The target is a RimJ/RimL family protein N-acetyltransferase from Sphaerotilus.

Target sequence: MTLALPSVRIESERVQLVPIHAGFTAAMFETFNARVTRYMHPKPSDTVEEMGRFVRDSVAELAAGTNLQMVILSRPDEQFLGCIGLHELDRPDPEMGLWLKEAAQGHGLGREAASALITWARAQNRFTCIRYPVHRRNLASRKIPACHGGVIVKEFRAISGSGVELDLVEYRIPLPPNASDEAARRLPA

Starting minibinder sequence: MEVLKKIKTDEEIKDFAKKLADMYKENDSGYDLKKELLENADKMDSKEKKVFDYFQNLLMNYFFI

Modelled complex:
Amino acid sequence: MTLALPSVRIESERVQLVPIHAGFTAAMFETFNARVTRYMHPKPSDTVEEMGRFVRDSVAELAAGTNLQMVILSRPDEQFLGCIGLHELDRPDPEMGLWLKEAAQGHGLGREAASALITWARAQNRFTCIRYPVHRRNLASRKIPACHGGVIVKEFRAISGSGVELDLVEYRIPLPPNASDEAARRLPA
Amino acid sequence: MEVLKKIKTDEEIKDFAKKLADMYKENDSGYDLKKELLENADKMDSKEKKVFDYFQNLLMNYFFI
């Protein structure tokens, strides 16, 4: 019933997703900058201590089973590439978010990490969909929900932590039940 | 501004961040509230600013890319 989030490990061809911990704070602080956050609601942390607080809160939420905050690492070198997460896991429709450090962008790594996490979420057999809010003009990020049958269900605006207006669309990414996949494969011989 | 003065605990700040995330998606009230807070940031006392800074940090969970 309760997800054991601190033990979750997800691998794909080029990346590994591991739960966040304090050892990643410096890399996150150094790479979560104005260019990375230009389409995002949060602003860059002003101090490493501010980022450290976010990391400590995330670790507590992992232990509580409510928020799966993960770090994206390269394979085989385990270099820090960014973060990805599923949030509000007490709901049947958790929210996904991700960011890549600037140097990691443009190589399909975000899409690969997202696909792996979506696959993991489906395998839990507990969620009906994933919410994916994204800036209308962030065309690269919008490809992720589009590749997974996502449809826009809401449009809204926000103001970022940096004071910038954000024009957001929210995709709903369906997570069909595993039982219906199994039933569909049960064809008469 | 009155919402910042009423907040006493970290759990209340987390609840406020979740509420704002919902308000953005339902109508412009979330947008309007955030705009007011940002426009008045220079008028915040030290307690209000600490609450506001932590609130901003928590939003990293609610409006990602």
């Amino acid at each position: 019933m309760t997800l054991a989030l601190p033990s979750v490990r997800i691998e794909s061809e080029r990346v590994q997703l591991v739960p966040i911990h304090a050892g990643f704070t410096a890399a996150m602080f150094e790479t979560f900058n104005a260019r990375v956050t230009r389409y995002m609601h949060p602003k860059p942390s002003d101090t490493v201590e501010e980022m450290g607080r976010f990391v400590r809160d995330s670790v507590a939420e992992l232990a509580a089973g409510t928020n799966l905050q993960m770090v994206i690492l390269s394979r085989p070198d385990e270099q820090f590439l960014g973060c990805i997460g599923l949030h509000e896991l007490d709901r049947p429709d958790p929210e996904m978010g991700l960011w890549l450090k600037e140097a990691a962008q443009g190589h399909g790594l975000g899409r690969e990490a997202a696909s792996a996490l979506i696959t993991w979420a489906r395998a839990q057999n507990r969620f009906t969909c994933i919410r994916y809010p994204v800036h209308r003009r962030n065309l690269a990020s919008r490809k992720i929900p589009a590749c997974h049958g996502g449809v826009i269900v809401k449009e809204f605006r926000a103001i970022s932590g940096s004071g910038v207006e954000l024009d957001l669309v929210e995709y709903r990414i369906p997570l069909p039940p595993n039982a219906s996949d199994e039933a569909a494969r049960r064809l008469p011989a | 501004m009155e919402v910042l003065k009423k907040i006493k605990t970290d759990e209340e700040i987390k609840d406020f961040a979740k509420k704002l995330a919902d308000m953005y998606k339902e109508n412009d009230s979330g947008y309007d509230l955030k705009k007011e807070l940002l426009e008045n940031a220079d008028k915040m006392d030290s307690k209000e600013k600490k609450v506001f800074d932590y609130f901003q940090n928590l939003l990293m969970n609610y409006f990602f890319i």

All structures and outcomes here are computed predictions, and none has been confirmed by experiment.

## Candidate 1: Tyr54

In the starting design, which is the first reference, binder Tyr54 in helix 4 rests against target Arg53 and hydrogen-bonds to target Asp57. What does changing tyrosine 54 to phenylalanine do?

Predicted affinity is lower, and the reference stays. The candidate has no reliable placement on the target, but phenylalanine lacks tyrosine's hydroxyl, so losing the bond to Asp57 is a plausible cause.

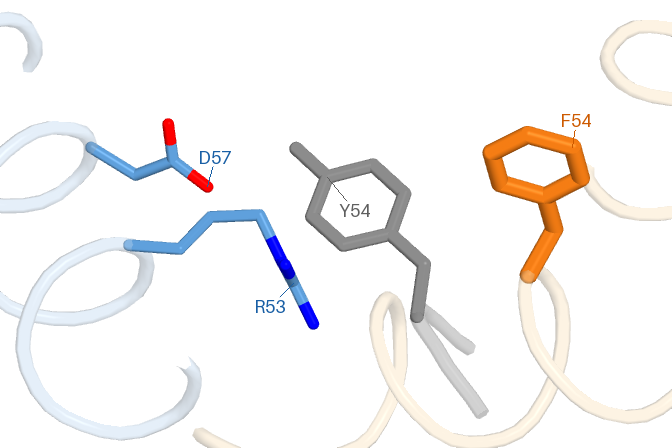
Tyrosine 54 to phenylalanine, with the old side chain gray, the new one orange, and target Arg53 and Asp57 blue. Each close-up shows one of several predicted models, with close polar atoms joined by dashes; a bond that most other predictions lack is treated as absent in the text.

## Candidate 2: Ile65

Ile65 ends the binder's tail and touches target Met40. How does isoleucine 65 to lysine fare?

It underperforms in silico and is dropped. Its contacts are uncertain, though a charged side chain probably suits the nonpolar methionine less well.

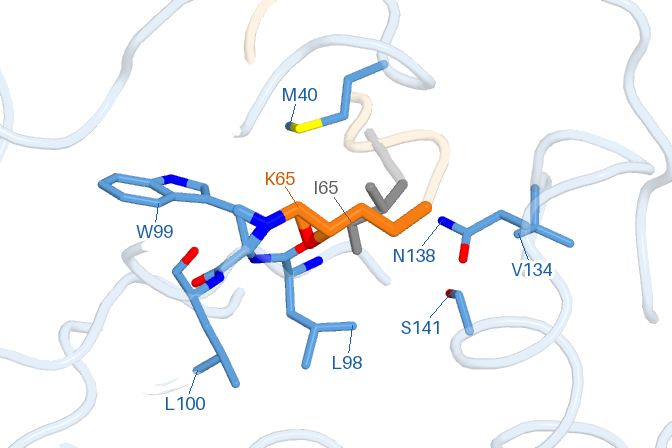
Isoleucine 65 to lysine, among target residues including Met40, Leu98 and Trp99.

## Candidate 3: Lys34

Binder Lys34, in helix 3, hydrogen-bonds to target His41 and to the backbone of target Ile159, and also lies against that isoleucine. What follows from lysine 34 to glutamate?

The substitution is predicted to be very harmful, and no dependable binding arrangement emerges. Glutamate reverses the charge and cannot donate hydrogen bonds as lysine does, which may explain the loss.

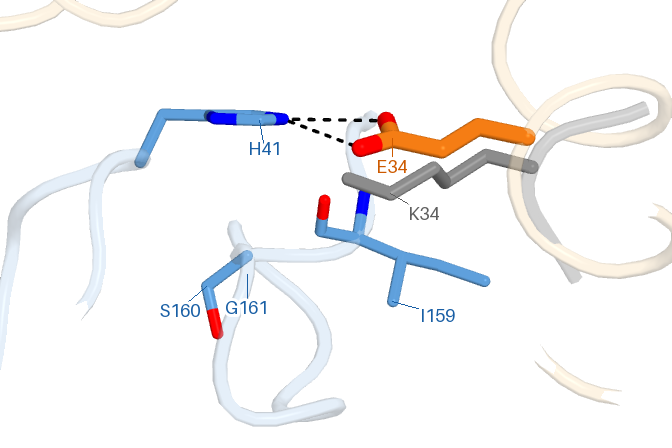
Lysine 34 to glutamate, beside target His41, Ile159, Ser160 and Gly161.

## Candidate 4: Glu26

In helix 2, binder Glu26 only grazes target Lys154. What is the effect of glutamate 26 to tryptophan?

It is expected to hurt badly. The binder's position becomes uncertain, and the faint original contact does not explain so large an effect.

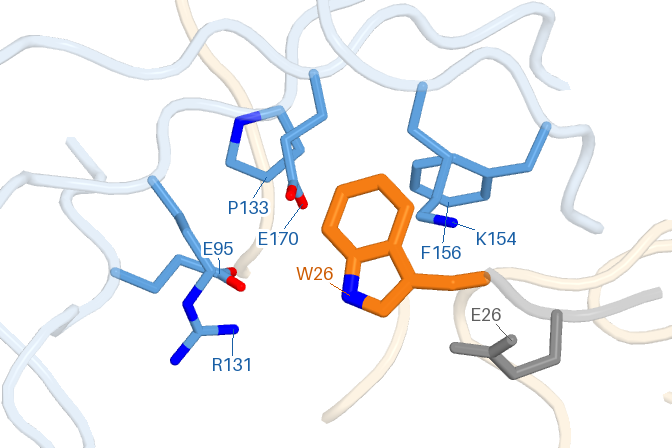
Glutamate 26 to tryptophan, overlaid on the reference pose, with target residues including Lys154, Phe156 and Glu170.

## Candidate 5: Asp53

Binder Asp53, in helix 4, makes no lasting contact with the target. Does aspartate 53 to glutamate matter?

Predicted affinity is much lower, with no trustworthy model of the complex. The side chain keeps its charge and grows by just one carbon, and the contacts offer no explanation.

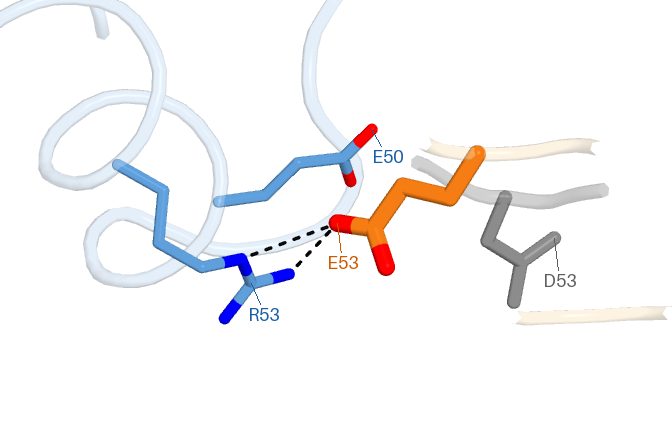
Aspartate 53 to glutamate, with target Glu50 and Arg53.

## Candidate 6: Leu59

Binder Leu59 leans on target His41 from helix 4. How does leucine 59 to threonine compare with the reference?

This candidate underperforms severely in silico and cannot be placed with confidence. Threonine is shorter, more polar and less favorable in helices, so it may weaken both the contact and the helix.

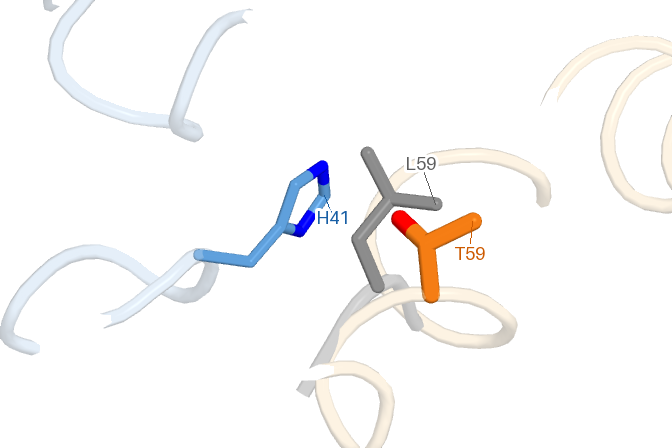
Leucine 59 to threonine, next to target His41.

## Candidate 7: Lys34

The reference still has Lys34, hydrogen-bonded to target His41 and the target backbone at Ile159. What does lysine 34 to arginine do?

It is predicted to be strongly harmful, and its contacts are unresolved. Positive charge alone is apparently insufficient: arginine's broad tip may not fit where lysine's compact amine does.

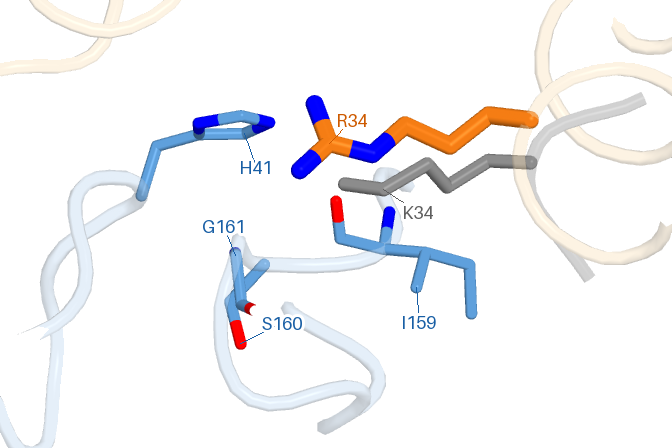
Lysine 34 to arginine, with target His41, Ile159, Ser160 and Gly161.

## Candidate 8: Asn61

At the end of helix 4, binder Asn61 hydrogen-bonds to target Asn67. What comes of asparagine 61 to aspartate?

Predicted affinity is far lower. The bound geometry is uncertain, but aspartate gives up a hydrogen-bond donor and may be repelled by nearby target Glu61.

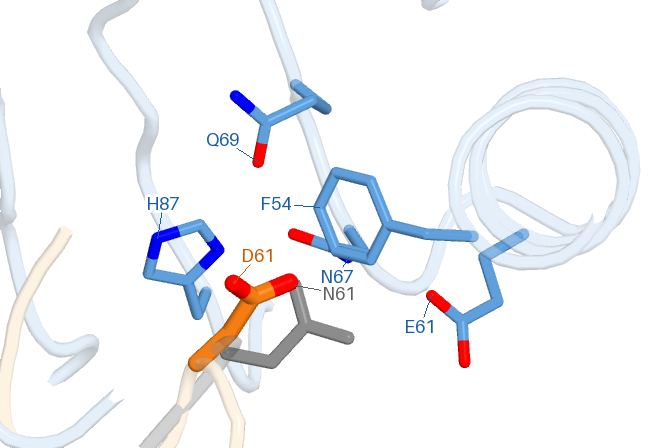
Asparagine 61 to aspartate, with target Phe54, Glu61, Asn67, Gln69 and His87.

## Candidate 9: Tyr31

Binder Tyr31, in helix 3, lies across target Arg157, Ala158, Ile159 and Glu165, hydrogen-bonding to the glutamate. How does tyrosine 31 to arginine fare?

It is expected to hurt greatly, and yields no convincing pose. Arginine probably cannot replace the ring's broad contact with these strands, and its charge may repel Arg157.

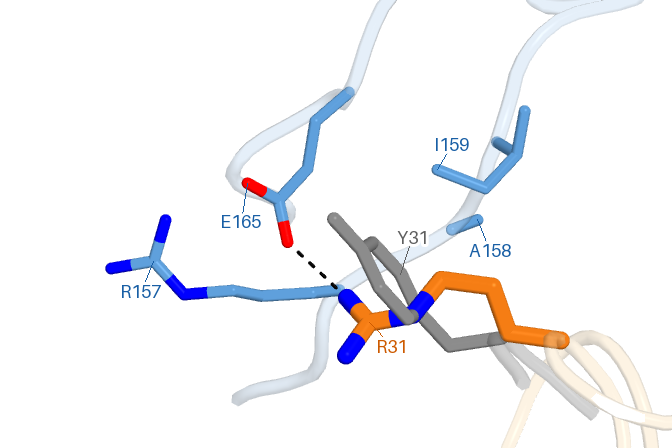
Tyrosine 31 to arginine, with target Arg157, Ala158, Ile159 and Glu165.

## Candidate 10: Lys34

Binder Lys34 links target His41 and Ile159 through hydrogen bonds. What happens with lysine 34 to glutamine?

The candidate underperforms in silico, though less severely than glutamate or arginine, and the starting design remains the reference. Its placement is doubtful. Glutamine can donate hydrogen bonds but may lack the necessary reach or charge.

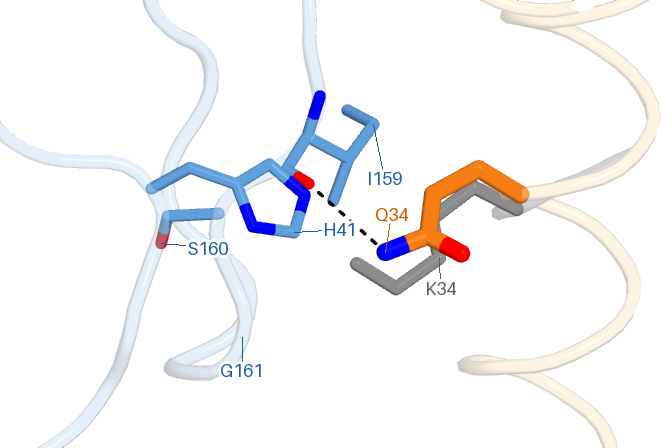
Lysine 34 to glutamine, near target His41, Ile159, Ser160 and Gly161.

## Candidate 11: Asn61

Binder Asn61 still holds its hydrogen bond to target Asn67. What comes of asparagine 61 to lysine?

Predicted affinity is much higher, and this candidate becomes the reference. Binder Lys61 forms a salt bridge with target Glu61, lies against target Phe54 and His87, and hydrogen-bonds to His87 through its own backbone. Binder Ile65 also gains contact with target Tyr132. Charge complementarity with Glu61 is a likely reason, and would account for the aspartate result too.

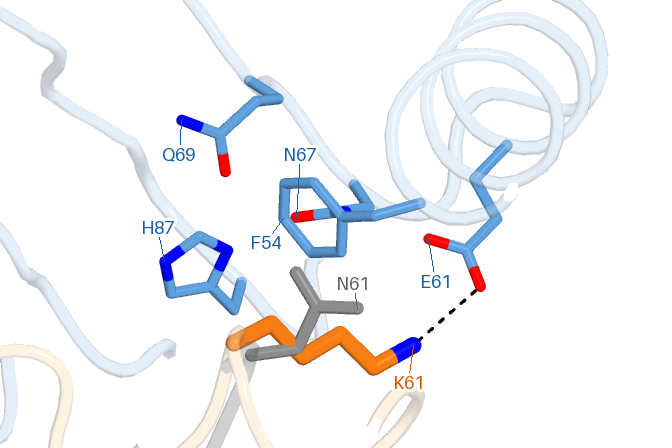
Asparagine 61 to lysine, with target Phe54, Glu61, Asn67, Gln69 and His87.

## Candidate 12: Ala21

Binder Ala21, in helix 2, has no consistent target partner. Does alanine 21 to valine matter?

It is predicted to be helpful and joins Lys61 in the reference. Val21 has no consistent partner either, but binder Phe64 gains contact with target Ala158. The benefit may be indirect, perhaps through altered packing within the binder.

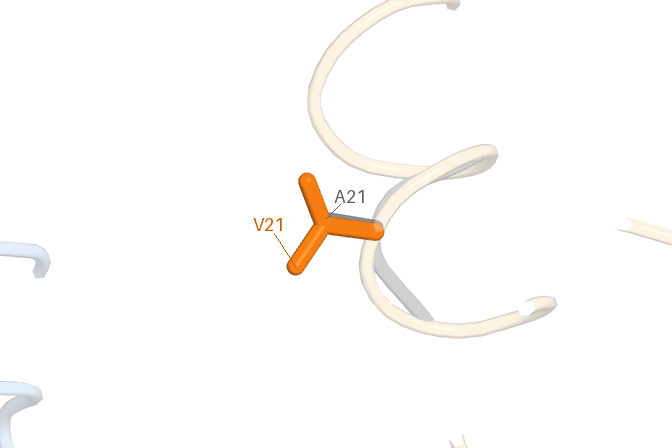
Alanine 21 to valine, with no target residue close enough to show.

## Candidate 13: Gln56

From helix 4, binder Gln56 just brushes target Lys43 and Gly161. What does glutamine 56 to leucine do?

It underperforms badly in silico and is discarded. Leu56 makes no stable target contact. Elsewhere, binder Asp10 loses its salt bridge with target Arg53, and binder Tyr54 loses its packing against target Asp57, suggesting a shift in how the binder sits.

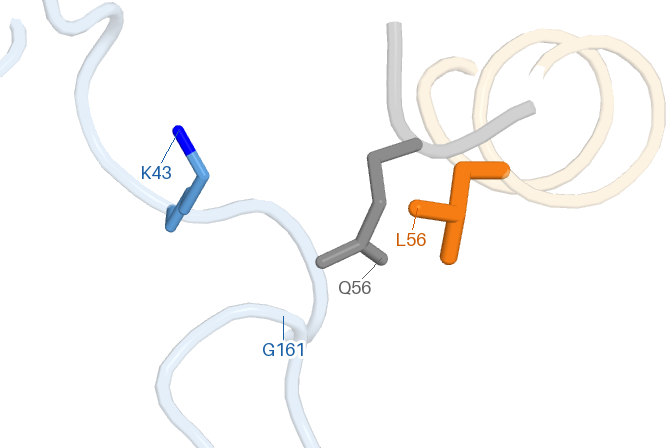
Glutamine 56 to leucine, with target Lys43 and Gly161.

## Candidate 14: Asp32

Binder Asp32, in helix 3, has only marginal contact with target Arg157. What follows from aspartate 32 to glutamate?

Predicted affinity is far lower. Glu32 finds no steady partner. Binder Lys25 gains a salt bridge with target Glu88, but both it and binder Tyr24 lose their packing against target Phe156, and binder Asp10 loses its bridge to target Arg53. These losses seem to outweigh the gain.

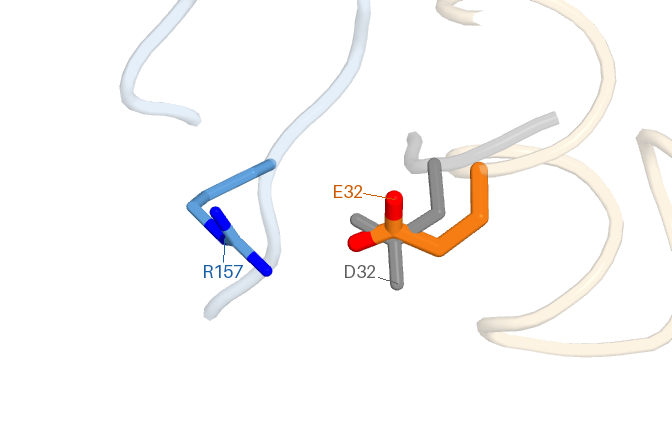
Aspartate 32 to glutamate, beside target Arg157.

## Candidate 15: Tyr62

In the binder's tail, Tyr62 hydrogen-bonds to target Glu88 and, through its backbone, to target His41. How does tyrosine 62 to serine fare?

The substitution is expected to hurt substantially, and leaves the complex poorly defined. Serine keeps a hydroxyl but is probably too short to reach Glu88.

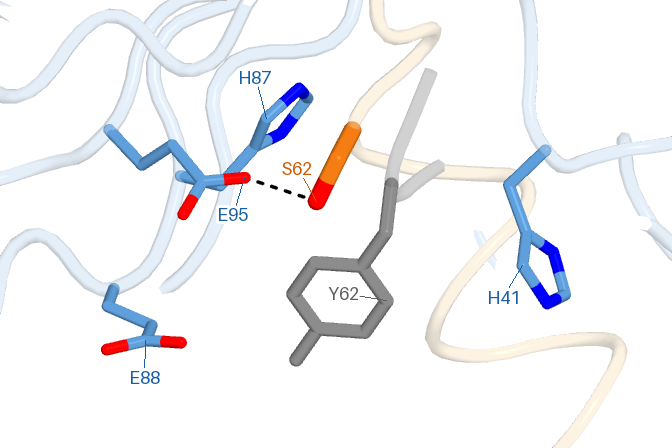
Tyrosine 62 to serine, with target His41, His87, Glu88 and Glu95.

## Candidate 16: Phe63

Phe63, also in the binder's tail, nestles against target Met40, Gly97, Leu98 and Trp99, and shares a backbone hydrogen bond with target His41. What is the effect of phenylalanine 63 to tryptophan?

It is predicted to be harmless, about level with the reference, which keeps Phe63. Tryptophan retains those contacts and also reaches target Pro42, Gln69, Cys83 and Ile84. The pocket seems to accept a larger ring without rewarding it.

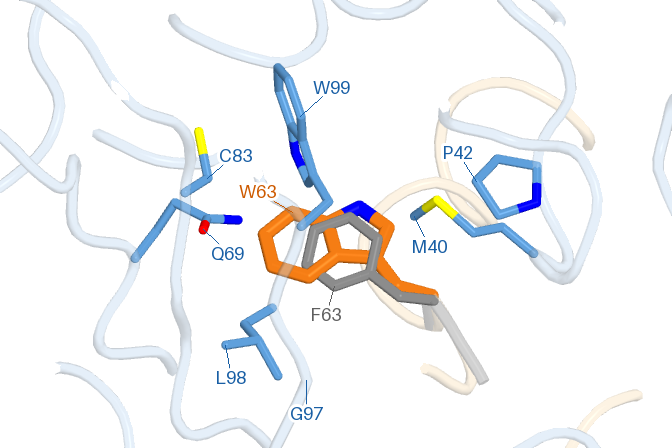
Phenylalanine 63 to tryptophan, among target residues including Met40, Pro42, Leu98 and Trp99.

## Candidate 17: Tyr62

Binder Tyr62 remains hydrogen-bonded to target Glu88 and His41. What does tyrosine 62 to glutamate do?

Predicted affinity is much lower, with no reliable picture of the new contacts. As with serine, losing the long aromatic side chain may be costly, and target Glu88 and Glu95 could also repel the added charge.

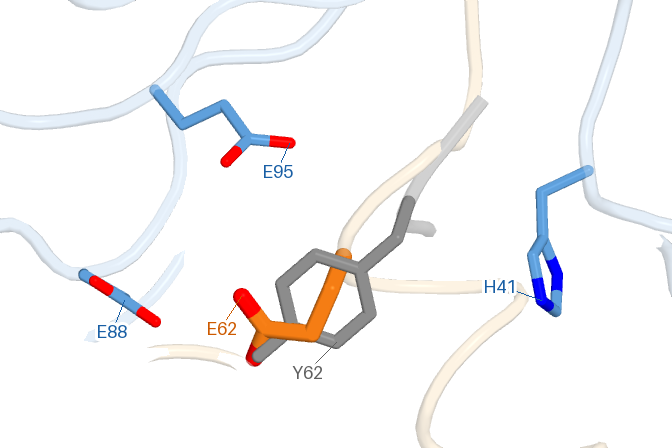
Tyrosine 62 to glutamate, with target His41, Glu88 and Glu95.

## Candidate 18: Lys34

With Val21 and Lys61 in the reference, binder Lys34 still bonds to target His41 and Ile159. How does lysine 34 to glutamine fare in this setting?

It underperforms by a wide margin in silico and is not kept. The binding geometry is again unclear, but the two retained substitutions apparently do not relieve the need for lysine here.

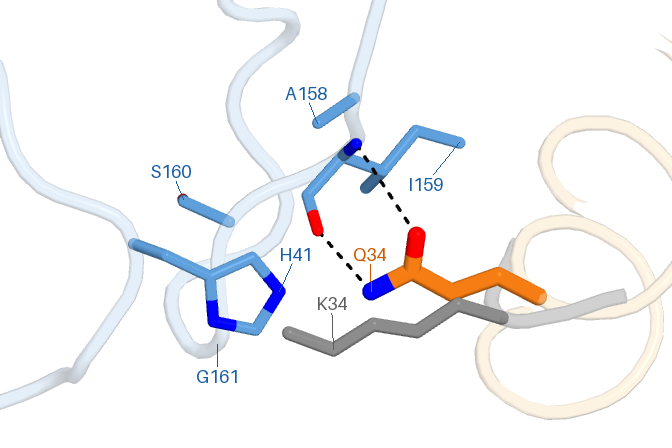
Lysine 34 to glutamine, with target His41, Ala158, Ile159, Ser160 and Gly161.

## What the predictions favor

The best design combines asparagine 61 to lysine with alanine 21 to valine. Its predicted affinity is much higher than the starting design's, and its interface is modelled with confidence.

Final sequence: MEVLKKIKTDEEIKDFAKKLVDMYKENDSGYDLKKELLENADKMDSKEKKVFDYFQNLLMKYFFI

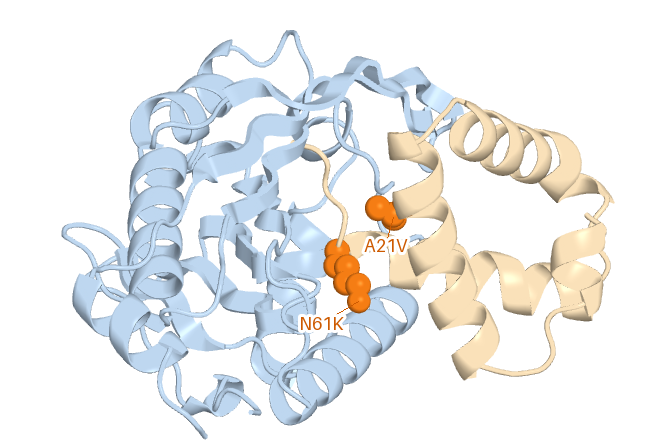
The final complex, with the target pale blue, the binder pale orange, and the side chains that differ from the start as orange spheres.

The predictions favor lysine at binder position 61, facing target Glu61, and at position 34, linking target His41 and Ile159. They favor binder tyrosines at 31, 54 and 62, hydrogen-bonded to target Glu165, Asp57 and Glu88, respectively. Nonpolar side chains suit several other binder positions: leucine at 59, phenylalanine or tryptophan at 63, isoleucine at 65 and, away from direct contact, valine at 21.

Some untested positions also carry the modelled interface. Binder Tyr24 and Phe64 lie against target His41, Phe156 and Ala158, while binder Met60 meets a nonpolar patch that includes target Phe32 and Phe54. Binder Asp10, Lys25 and Asp28 supply salt bridges.

The predictions argue against acidic residues at binder positions 34, 61 and 62, and against trading the nonpolar contacts at 59 and 65 for polar ones. They also favor keeping binder Glu26, Asp32, Asp53 and Gln56, where each substitution tried is expected to hurt greatly despite little or no direct contact with the target.